Engineer: The target is small nuclear ribonucleoprotein Sm D2, from Neoptera: MALTKPKSEMSSEELQAREEEEFNTGPLSVLTHSVKNNTQVLINCRNNKKLLGRVKAFDRHCNMVLENVKEMWTEEPRPGKGKKKSKPVNKDRFIPKMFLRGDSVVLVVRNPINPSSK

The starting nanobody, numbered sequentially, is: QVQLVESGGGLVQAGGTLKLSCAASGSISDILISAWYRQAPGKQRELVASIIVFGYKQYADSVKGRFTISKDNAENTLYLRMNSLKPEDTAVYYCKAIGESDRREFLYWGQGTQVTVSS

The predicted pose of the binder on its target:
């Protein structure tokens, strides 16, 4: 029988094991992989900023502690310096450590090639 | 919906150069990752090169120094310039894009273009 029993019939140890398996195989597994392997993820945020960094900890609500973060965004050129037709400028900055609220997260994608250090 | 169409493949002698193109058509959303993959006969598909937003580029060790990935955002076209080609580079090359629209991830693959490197 491959089916798991209902939660109402599980011991505390069984419930804890099931929750751990869900983090390893469920929709949050991309974050688990980053924590376990110290690999980068790319996070698209609601404020149109993108974060490339390593997940050090997270919870079931996608609140995260991130480290070695490259924060990236695009800015329009200033109007007083030139015409409105100038190309947008890509910007970034380094953030050694940050907390990210889960409600700010739109999408998380694994970096296909992740160096272990930066 | 987005379609990816590769071009520029073909037969080339070892030491030669090819430039692959991947044109994106349709409604383009916020593309987060663009990449080239390849698959040789009897092998698993492998990552060759990728660009993460703003042109942060990554390469497989087997192609570093020989291949260059680039992207023209104005034309929505991804390129792979392949120099010093070797017979082991023979494969079908695939373009991949990962993007976001309306808070949803979408993933697109091209149909592939054959690269054959003769000795």
């Amino acid at each position: 029988m491959a089916l798991t029993k209902p939660k109402s019939e599980m011991s505390s140890e069984e419930l804890q094991a099931r929750e751990e398996e869900e983090f390893n195989t469920g929709p949050l597994s991309v974050l688990t992989h980053s924590v376990k392997n110290n690999t980068q993820v790319l996070i698209n945020c609601r404020n149109n900023k993108k974060l490339l960094g390593r997940v050090k900890a997270f919870d079931r609500h996608c609140n995260m502690v991130l480290e070695n973060v490259k924060e990236m965004w695009t800015e329009e050129p200033r109007p007083g310096k030139g015409k409105k037709k100038s190309k947008p400028v890509n910007k970034d900055r380094f953030i050694p450590k940050m907390f990210l609220r889960g409600d700010s997260v739109v999408l998380v994608v694994r970096n296909p090639i992740n160096p272990s250090s930066k | 919906q987005v379609q990816l169409v590769e071009s520029g493949g073909g037969l080339v002698q070892a030491g030669g150069t090819l430039k692959l193109s991947c044109a994106a058509s349709g409604s383009i959303s916020d593309i987060l990752i663009s990449a080239w993959y390849r698959q040789a006969p009897g092998k698993q598909r492998e990552l060759v090169a990728s660009i993460i937003v703003f042109g942060y580029k990554q390469y497989a060790d087997s192609v570093k120094g020989r291949f260059t990935i680039s992207k023209d955002n104005a034309e929505n076209t991804l390129y792979l310039r392949m120099n010093s080609l070797k017979p082991e580079d023979t494969a079908v090359y695939y373009c991949k894009a990962i993007g976001e629209s309306d808070r949803r991830e979408f993933l697109y693959w091209g149909q592939g273009t054959q690269v054959t490197v003769s000795s």

Analyst: Every structure and effect on binding here comes from computation, not laboratory measurement.

Engineer: The first trial is I52V, in the binder's CDR2. What does Ile52 touch, and what happens?

Analyst: The starting design has no reliable docking, so its contacts are unknown. Predicted affinity falls with the shorter valine. The variant's placement is also uncertain, leaving no structural explanation.

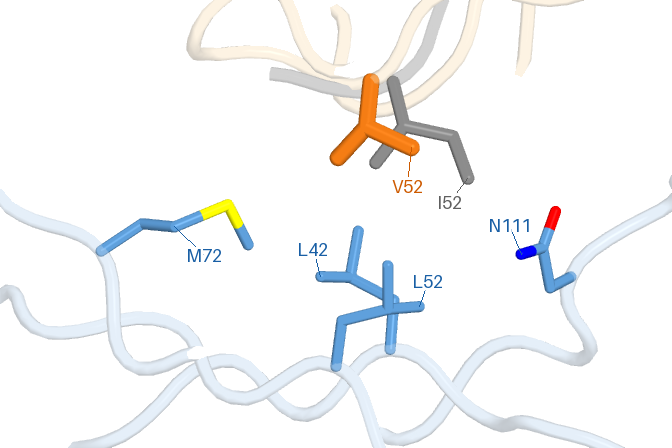
I52V near target Leu42, Leu52, Met72 and Asn111, with old side chains gray, new ones orange and target residues blue. In every panel, a dashed line is a polar contact in that particular model; a bond that most other predictions lack is treated as absent in the text.

Engineer: What about D30E/L32N/E100D, in CDR1 and CDR3, where the contacts are likewise unknown?

Analyst: Predicted affinity falls again. Both acids keep their charge and a leucine turns polar, but without a dependable pose I can't say which matters.

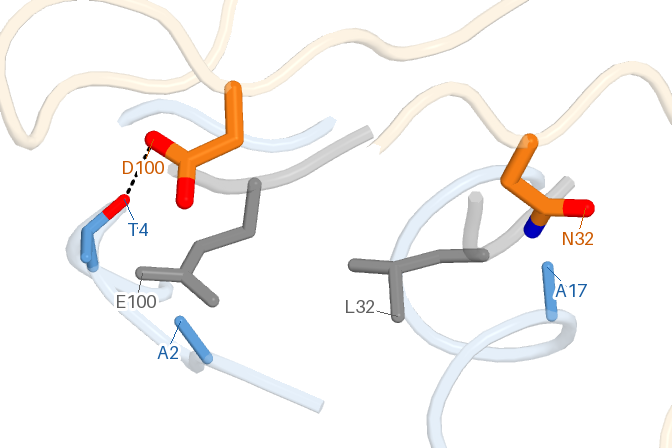
L32N and E100D near target Ala2, Thr4 and Ala17, with the old binder overlaid on the new pose.

Engineer: F54W/Q58L/E100R/R103L enlarges a ring and adds a leucine in CDR2, and rearranges CDR3's charges. How does it fare?

Analyst: The old residues have no established partners, and predicted affinity falls. The docking remains too doubtful to show why.

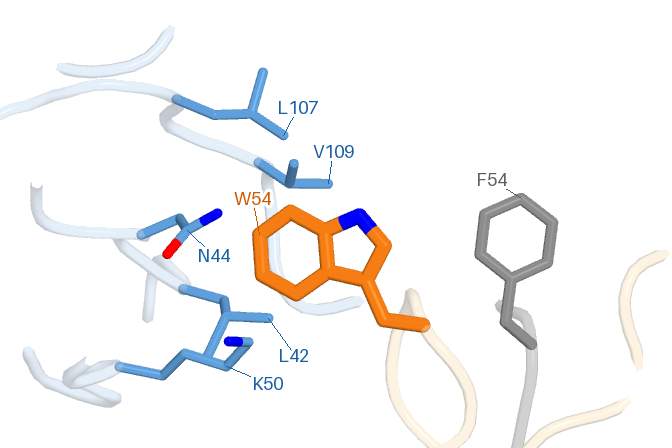
F54W near target Leu42, Asn44 and Lys50, with the old binder overlaid on the new pose.

Engineer: And D30N, which neutralizes that CDR1 aspartate?

Analyst: Predicted affinity holds about level, and the parent sequence stays. With neither version reliably placed, this says little about the charge.

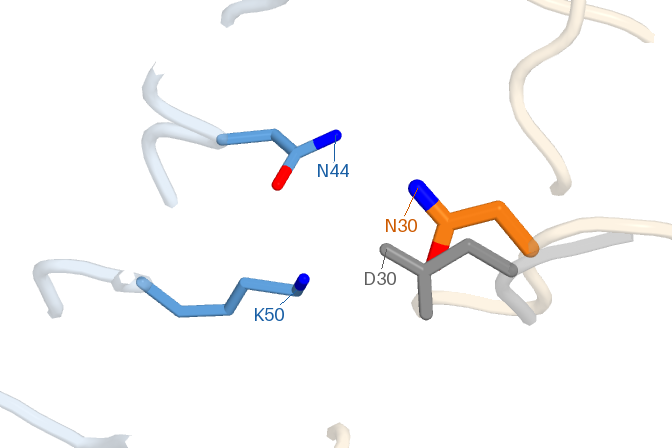
D30N near target Asn44 and Lys50.

Engineer: Next is K57P, replacing a CDR2 lysine with no known partner.

Analyst: Predicted affinity rises sharply, a credible pose appears, and this becomes the parent sequence. Pro57 itself makes no consistent contact with the target. Proline restricts the backbone, so it may hold CDR2 in a shape that suits its neighbors, though losing the lysine's charge could also contribute.

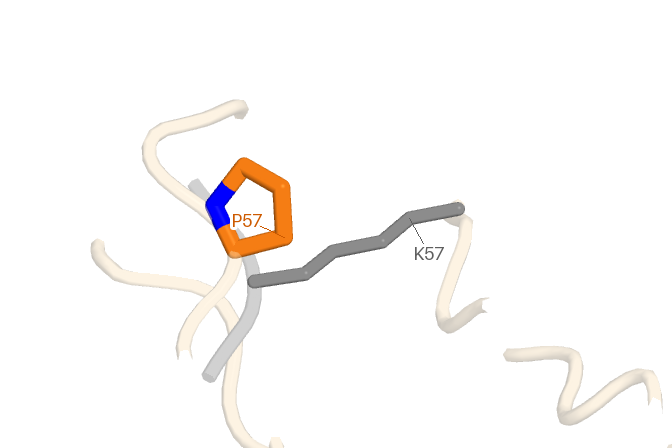
K57P, with no target residue close enough to draw.

Engineer: What do the residues replaced in I52N/Q58I/R103H/L107N do in that pose?

Analyst: In CDR2, Ile52 rests against target Leu42 and Leu52, while Gln58 hydrogen-bonds to target Asn111 and touches Ile113. In CDR3, Arg103 lies against target Val106 but near the similarly positive Arg46. The binder's Leu107 has no regular partner.

Engineer: And after the changes?

Analyst: Predicted affinity rises, and all four are carried forward. Asn52 takes over the bond to target Asn111 and still touches Leu42, while Ile58 lies along target Pro112, Ile113 and Asn114. His103 only grazes target Arg46 and Val106, and Asn107 stays free. Binder Phe54 gains target Leu42, Lys50 and Leu51, although binder Leu32 and Leu47 lose contacts. Better nonpolar packing and less repulsion are plausible reasons, but no change is isolated.

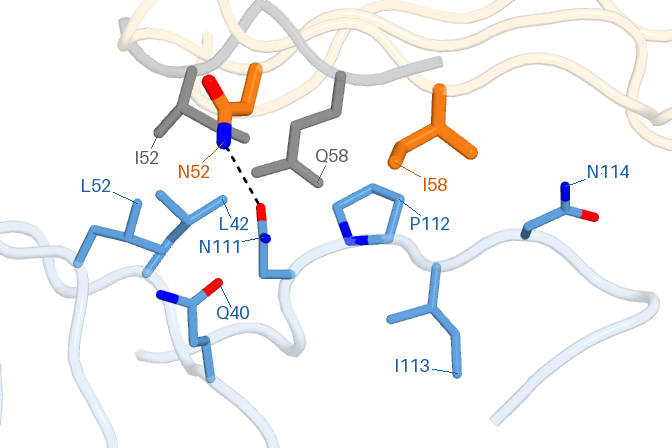
I52N and Q58I near target Leu42, Leu52 and Asn111 through Asn114.

Engineer: How about Y59F/G99L/F106Y?

Analyst: Tyr59 in CDR2 makes a backbone hydrogen bond to target Asn114. In CDR3, Gly99 brushes target Leu107, and Phe106 has no lasting contact. Predicted affinity falls steeply, and the pose becomes unreliable. The old contacts don't explain so large a loss.

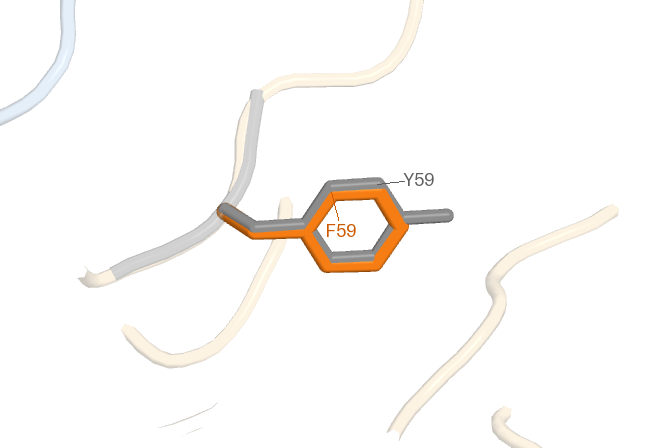
Y59F overlaid on the earlier pose, with no target residue close enough to draw.

Engineer: What if G99L comes alone, at that light contact with target Leu107?

Analyst: Predicted affinity falls a long way, again without a trustworthy docking. Glycine permits backbone shapes that leucine disfavors, so the change may disturb CDR3, at least among these particular neighbors.

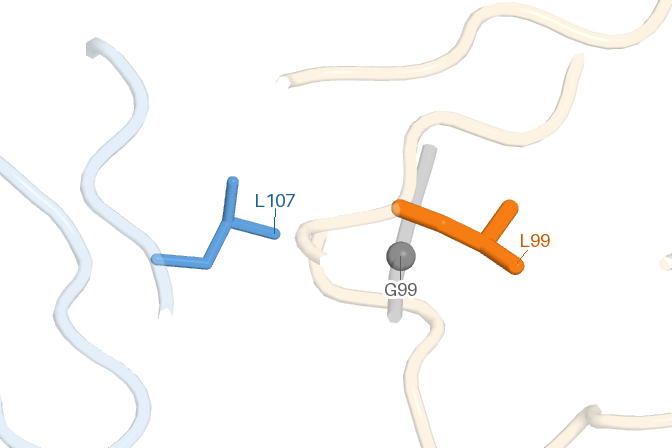
G99L overlaid on the earlier pose, near target Leu107.

Engineer: I33T alters a CDR1 residue nestled against target Leu42 and Pro112. What follows?

Analyst: A large fall in predicted affinity, with no convincing pose left. Threonine is branched like isoleucine but smaller and polar, so it probably covers those nonpolar side chains poorly.

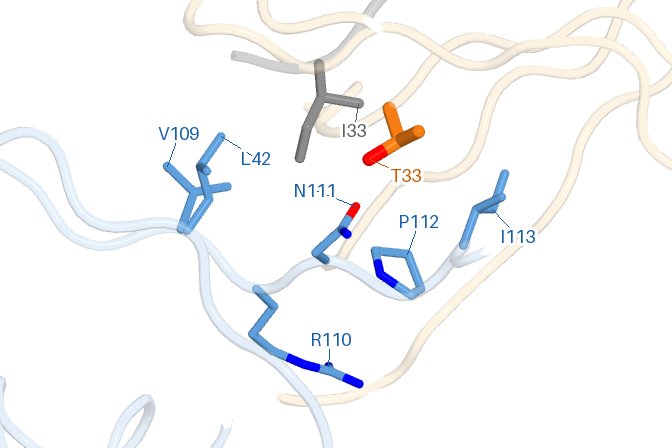
I33T near target Leu42 and Val109 through Ile113.

Engineer: Now Y59F/G99L/E105A. Tyr59 has its backbone bond to target Asn114, Gly99 skims target Leu107, and Glu105 in CDR3 leans on that same leucine.

Analyst: Here predicted affinity rises, giving a new parent sequence. Ala105 keeps the contact with target Leu107, Leu99 has no steady partner, and Phe59 just brushes target Asn114. Binder Ala60 gains target Pro115, and His103 settles onto target Val106. Meanwhile binder Asn52 leaves target Leu42, and Glu100 leaves target Asn44 and Val106.

Engineer: Why does G99L behave differently here?

Analyst: Its effect evidently depends on context. Removing a charge beside the target's leucine may help, or alanine may let CDR3 accommodate Leu99. E105A never appears alone, so the credit belongs to the combination.

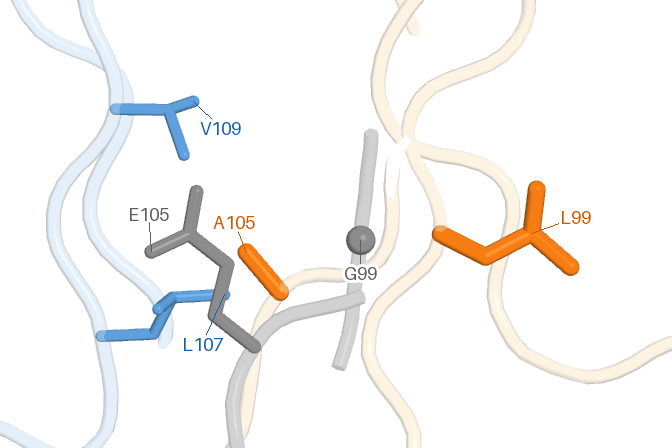
E105A and G99L near target Leu107 and Val109.

Engineer: What does N52V/V53L/F54V do to CDR2?

Analyst: Asn52 bonds to target Asn111, Val53 meets target Lys50 and Met72, and Phe54 spreads across target Leu42, Lys50, Leu51, Leu52, Lys70 and Met72. Predicted affinity falls heavily, and the binder has no secure placement. Valine can neither make that side-chain bond nor cover the ring's area, but the changes can't be separated.

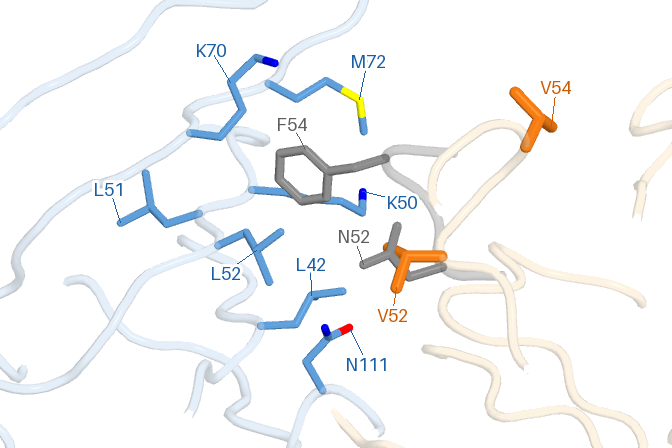
F54V and N52V overlaid on the earlier pose, near target Leu42, Lys50, Leu52, Met72 and Asn111.

Engineer: I58E/F59Y/H103R/A105E adds an acid and restores three earlier residues. What does it replace?

Analyst: Ile58 sits against target Ile113 and Asn114, Phe59 grazes Asn114, His103 meets target Val106, and Ala105 meets target Leu107. The fall in predicted affinity is large. Glu58 merely brushes target Asn111, and Tyr59 has no stable contact. Arg103 and Glu105 keep the packing, but the arginine again lies near target Arg46. Binder Asn52 loses its bond, and Ser50 and Ala60 leave target Pro112 and Pro115. A charge at 58 probably suits this largely nonpolar loop badly, and repulsion at 103 may add to the cost.

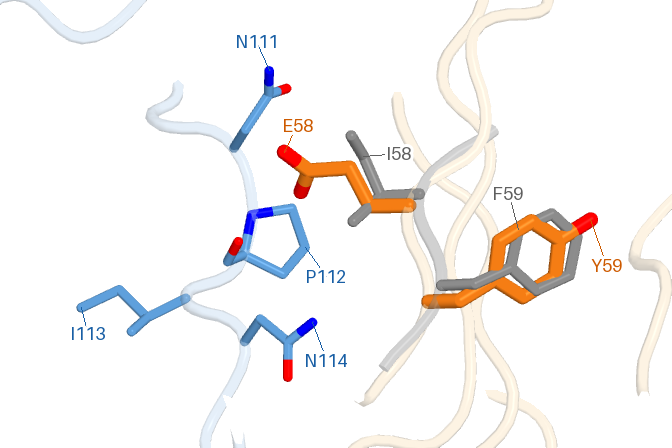
I58E and F59Y near target Asn111 through Asn114.

Engineer: And D30N/N52Y/I58L?

Analyst: Asp30 now hydrogen-bonds to target Asn44 and forms a salt bridge with Lys50. Asn52 and Ile58 hold the target's Asn111 to Asn114 stretch. Predicted affinity falls far, leaving the docking uncertain. Asparagine cannot form the salt bridge, tyrosine is much bulkier at 52, and leucine branches differently at 58. Any could contribute, and the earlier neutral D30N result came without a defined interface.

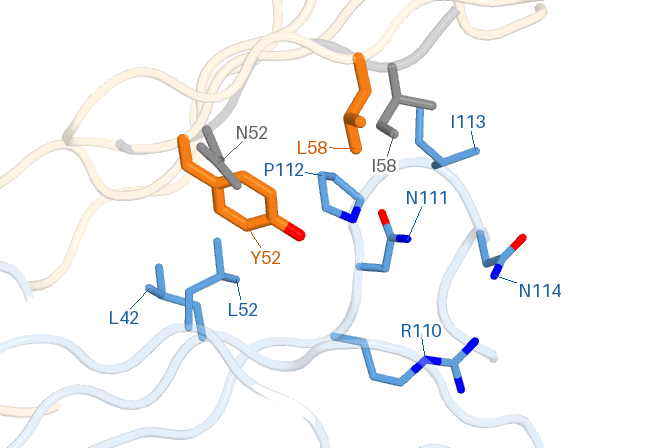
N52Y and I58L near target Leu42, Leu52 and Arg110 through Asn114.

Engineer: D30N/I58Q/S101R/H103L changes those contacts at 30 and 58, the unengaged Ser101 in CDR3, and His103 against target Val106. What is predicted?

Analyst: Predicted affinity falls markedly, and no dependable pose remains. Losing both the salt bridge and isoleucine's packing could explain it, though the CDR3 changes may share the blame.

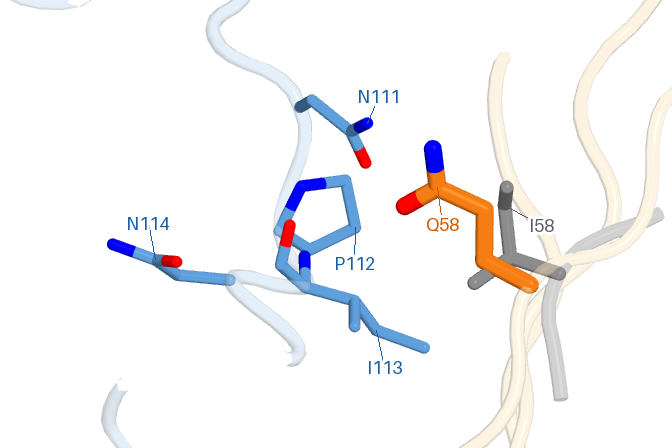
I58Q near target Asn111 through Asn114.

Engineer: Then F54Y/F59V/H103R/A105T?

Analyst: Phe54 covers its broad patch around target Leu42 and Met72, Phe59 skims target Asn114, and His103 and Ala105 meet target Val106 and Leu107. There is a steep fall in predicted affinity, with the placement in doubt. A hydroxyl at 54 may be hard to bury, and arginine may be repelled by target Arg46, but neither is tested alone.

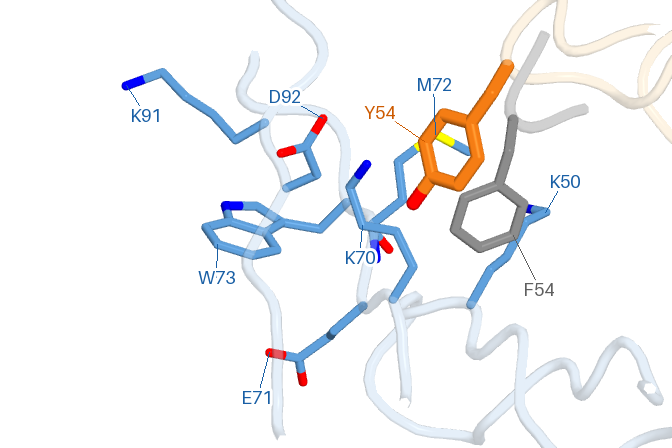
F54Y overlaid on the earlier pose, near target Lys50, Lys70, Glu71, Met72 and Trp73.

Engineer: What about R104I, where the CDR3 arginine only just reaches target Leu107?

Analyst: Predicted affinity is essentially unchanged, so the parent sequence stays. Ile104 touches that leucine just as lightly, and binder Ala105 loses its contact with it. Position 104 seems too peripheral for a nonpolar side chain to add much.

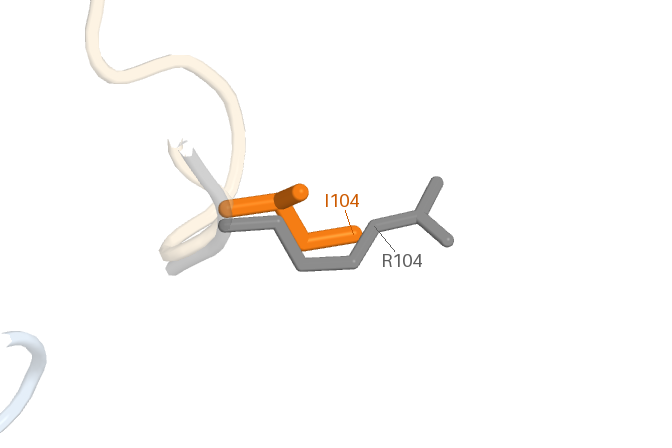
R104I, with no target residue close enough to draw.

Engineer: Which design is best overall?

Analyst: The one carrying I52N/K57P/Q58I/Y59F/G99L/R103H/E105A/L107N. Its predicted affinity is far above the start's, and its modelled interface is confident. Its sequence is: QVQLVESGGGLVQAGGTLKLSCAASGSISDILISAWYRQAPGKQRELVASINVFGYPIFADSVKGRFTISKDNAENTLYLRMNSLKPEDTAVYYCKAILESDHRAFNYWGQGTQVTVSS

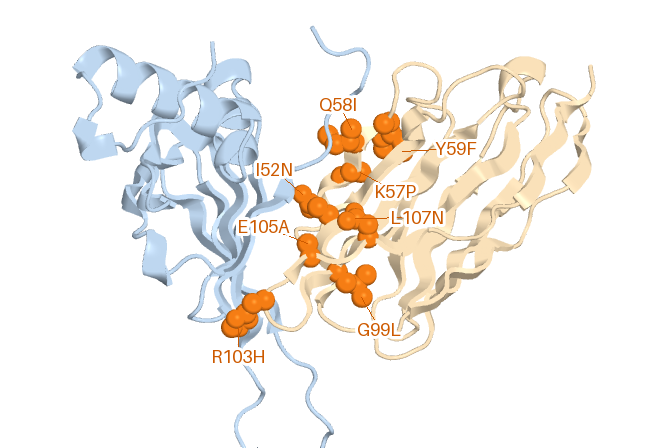
The final complex, with the target pale blue, the binder pale orange and side chains that differ from the start as orange spheres.

Engineer: So what does this target want from a binder?

Analyst: The predictions favor nonpolar cover for its strands. Binder Phe54 spans the patch around target Leu42, Leu52 and Met72, flanked by Leu32, Val53 and Tyr56, which also bonds to target Lys70. The target's Asn111 to Pro115 loop takes hydrophobic Ile33 and Ile58, a small amide at 52 for Asn111, and framework support from Leu47, Ala60 and Asp61. An acid at binder position 30 pairs with target Lys50, and Pro57 seems to help indirectly. Against target Val106 and Leu107, the favored combination has His103 and a small, uncharged Ala105.

The predictions argue against threonine at 33, and against Leu99 without its accompanying changes. Less certainly, since those changes came in groups, they suggest avoiding polar residues at 58, resizing the ring at 54, giving up the hydrogen bond at 52 or the salt bridge at 30, and placing a positive charge beside target Arg46.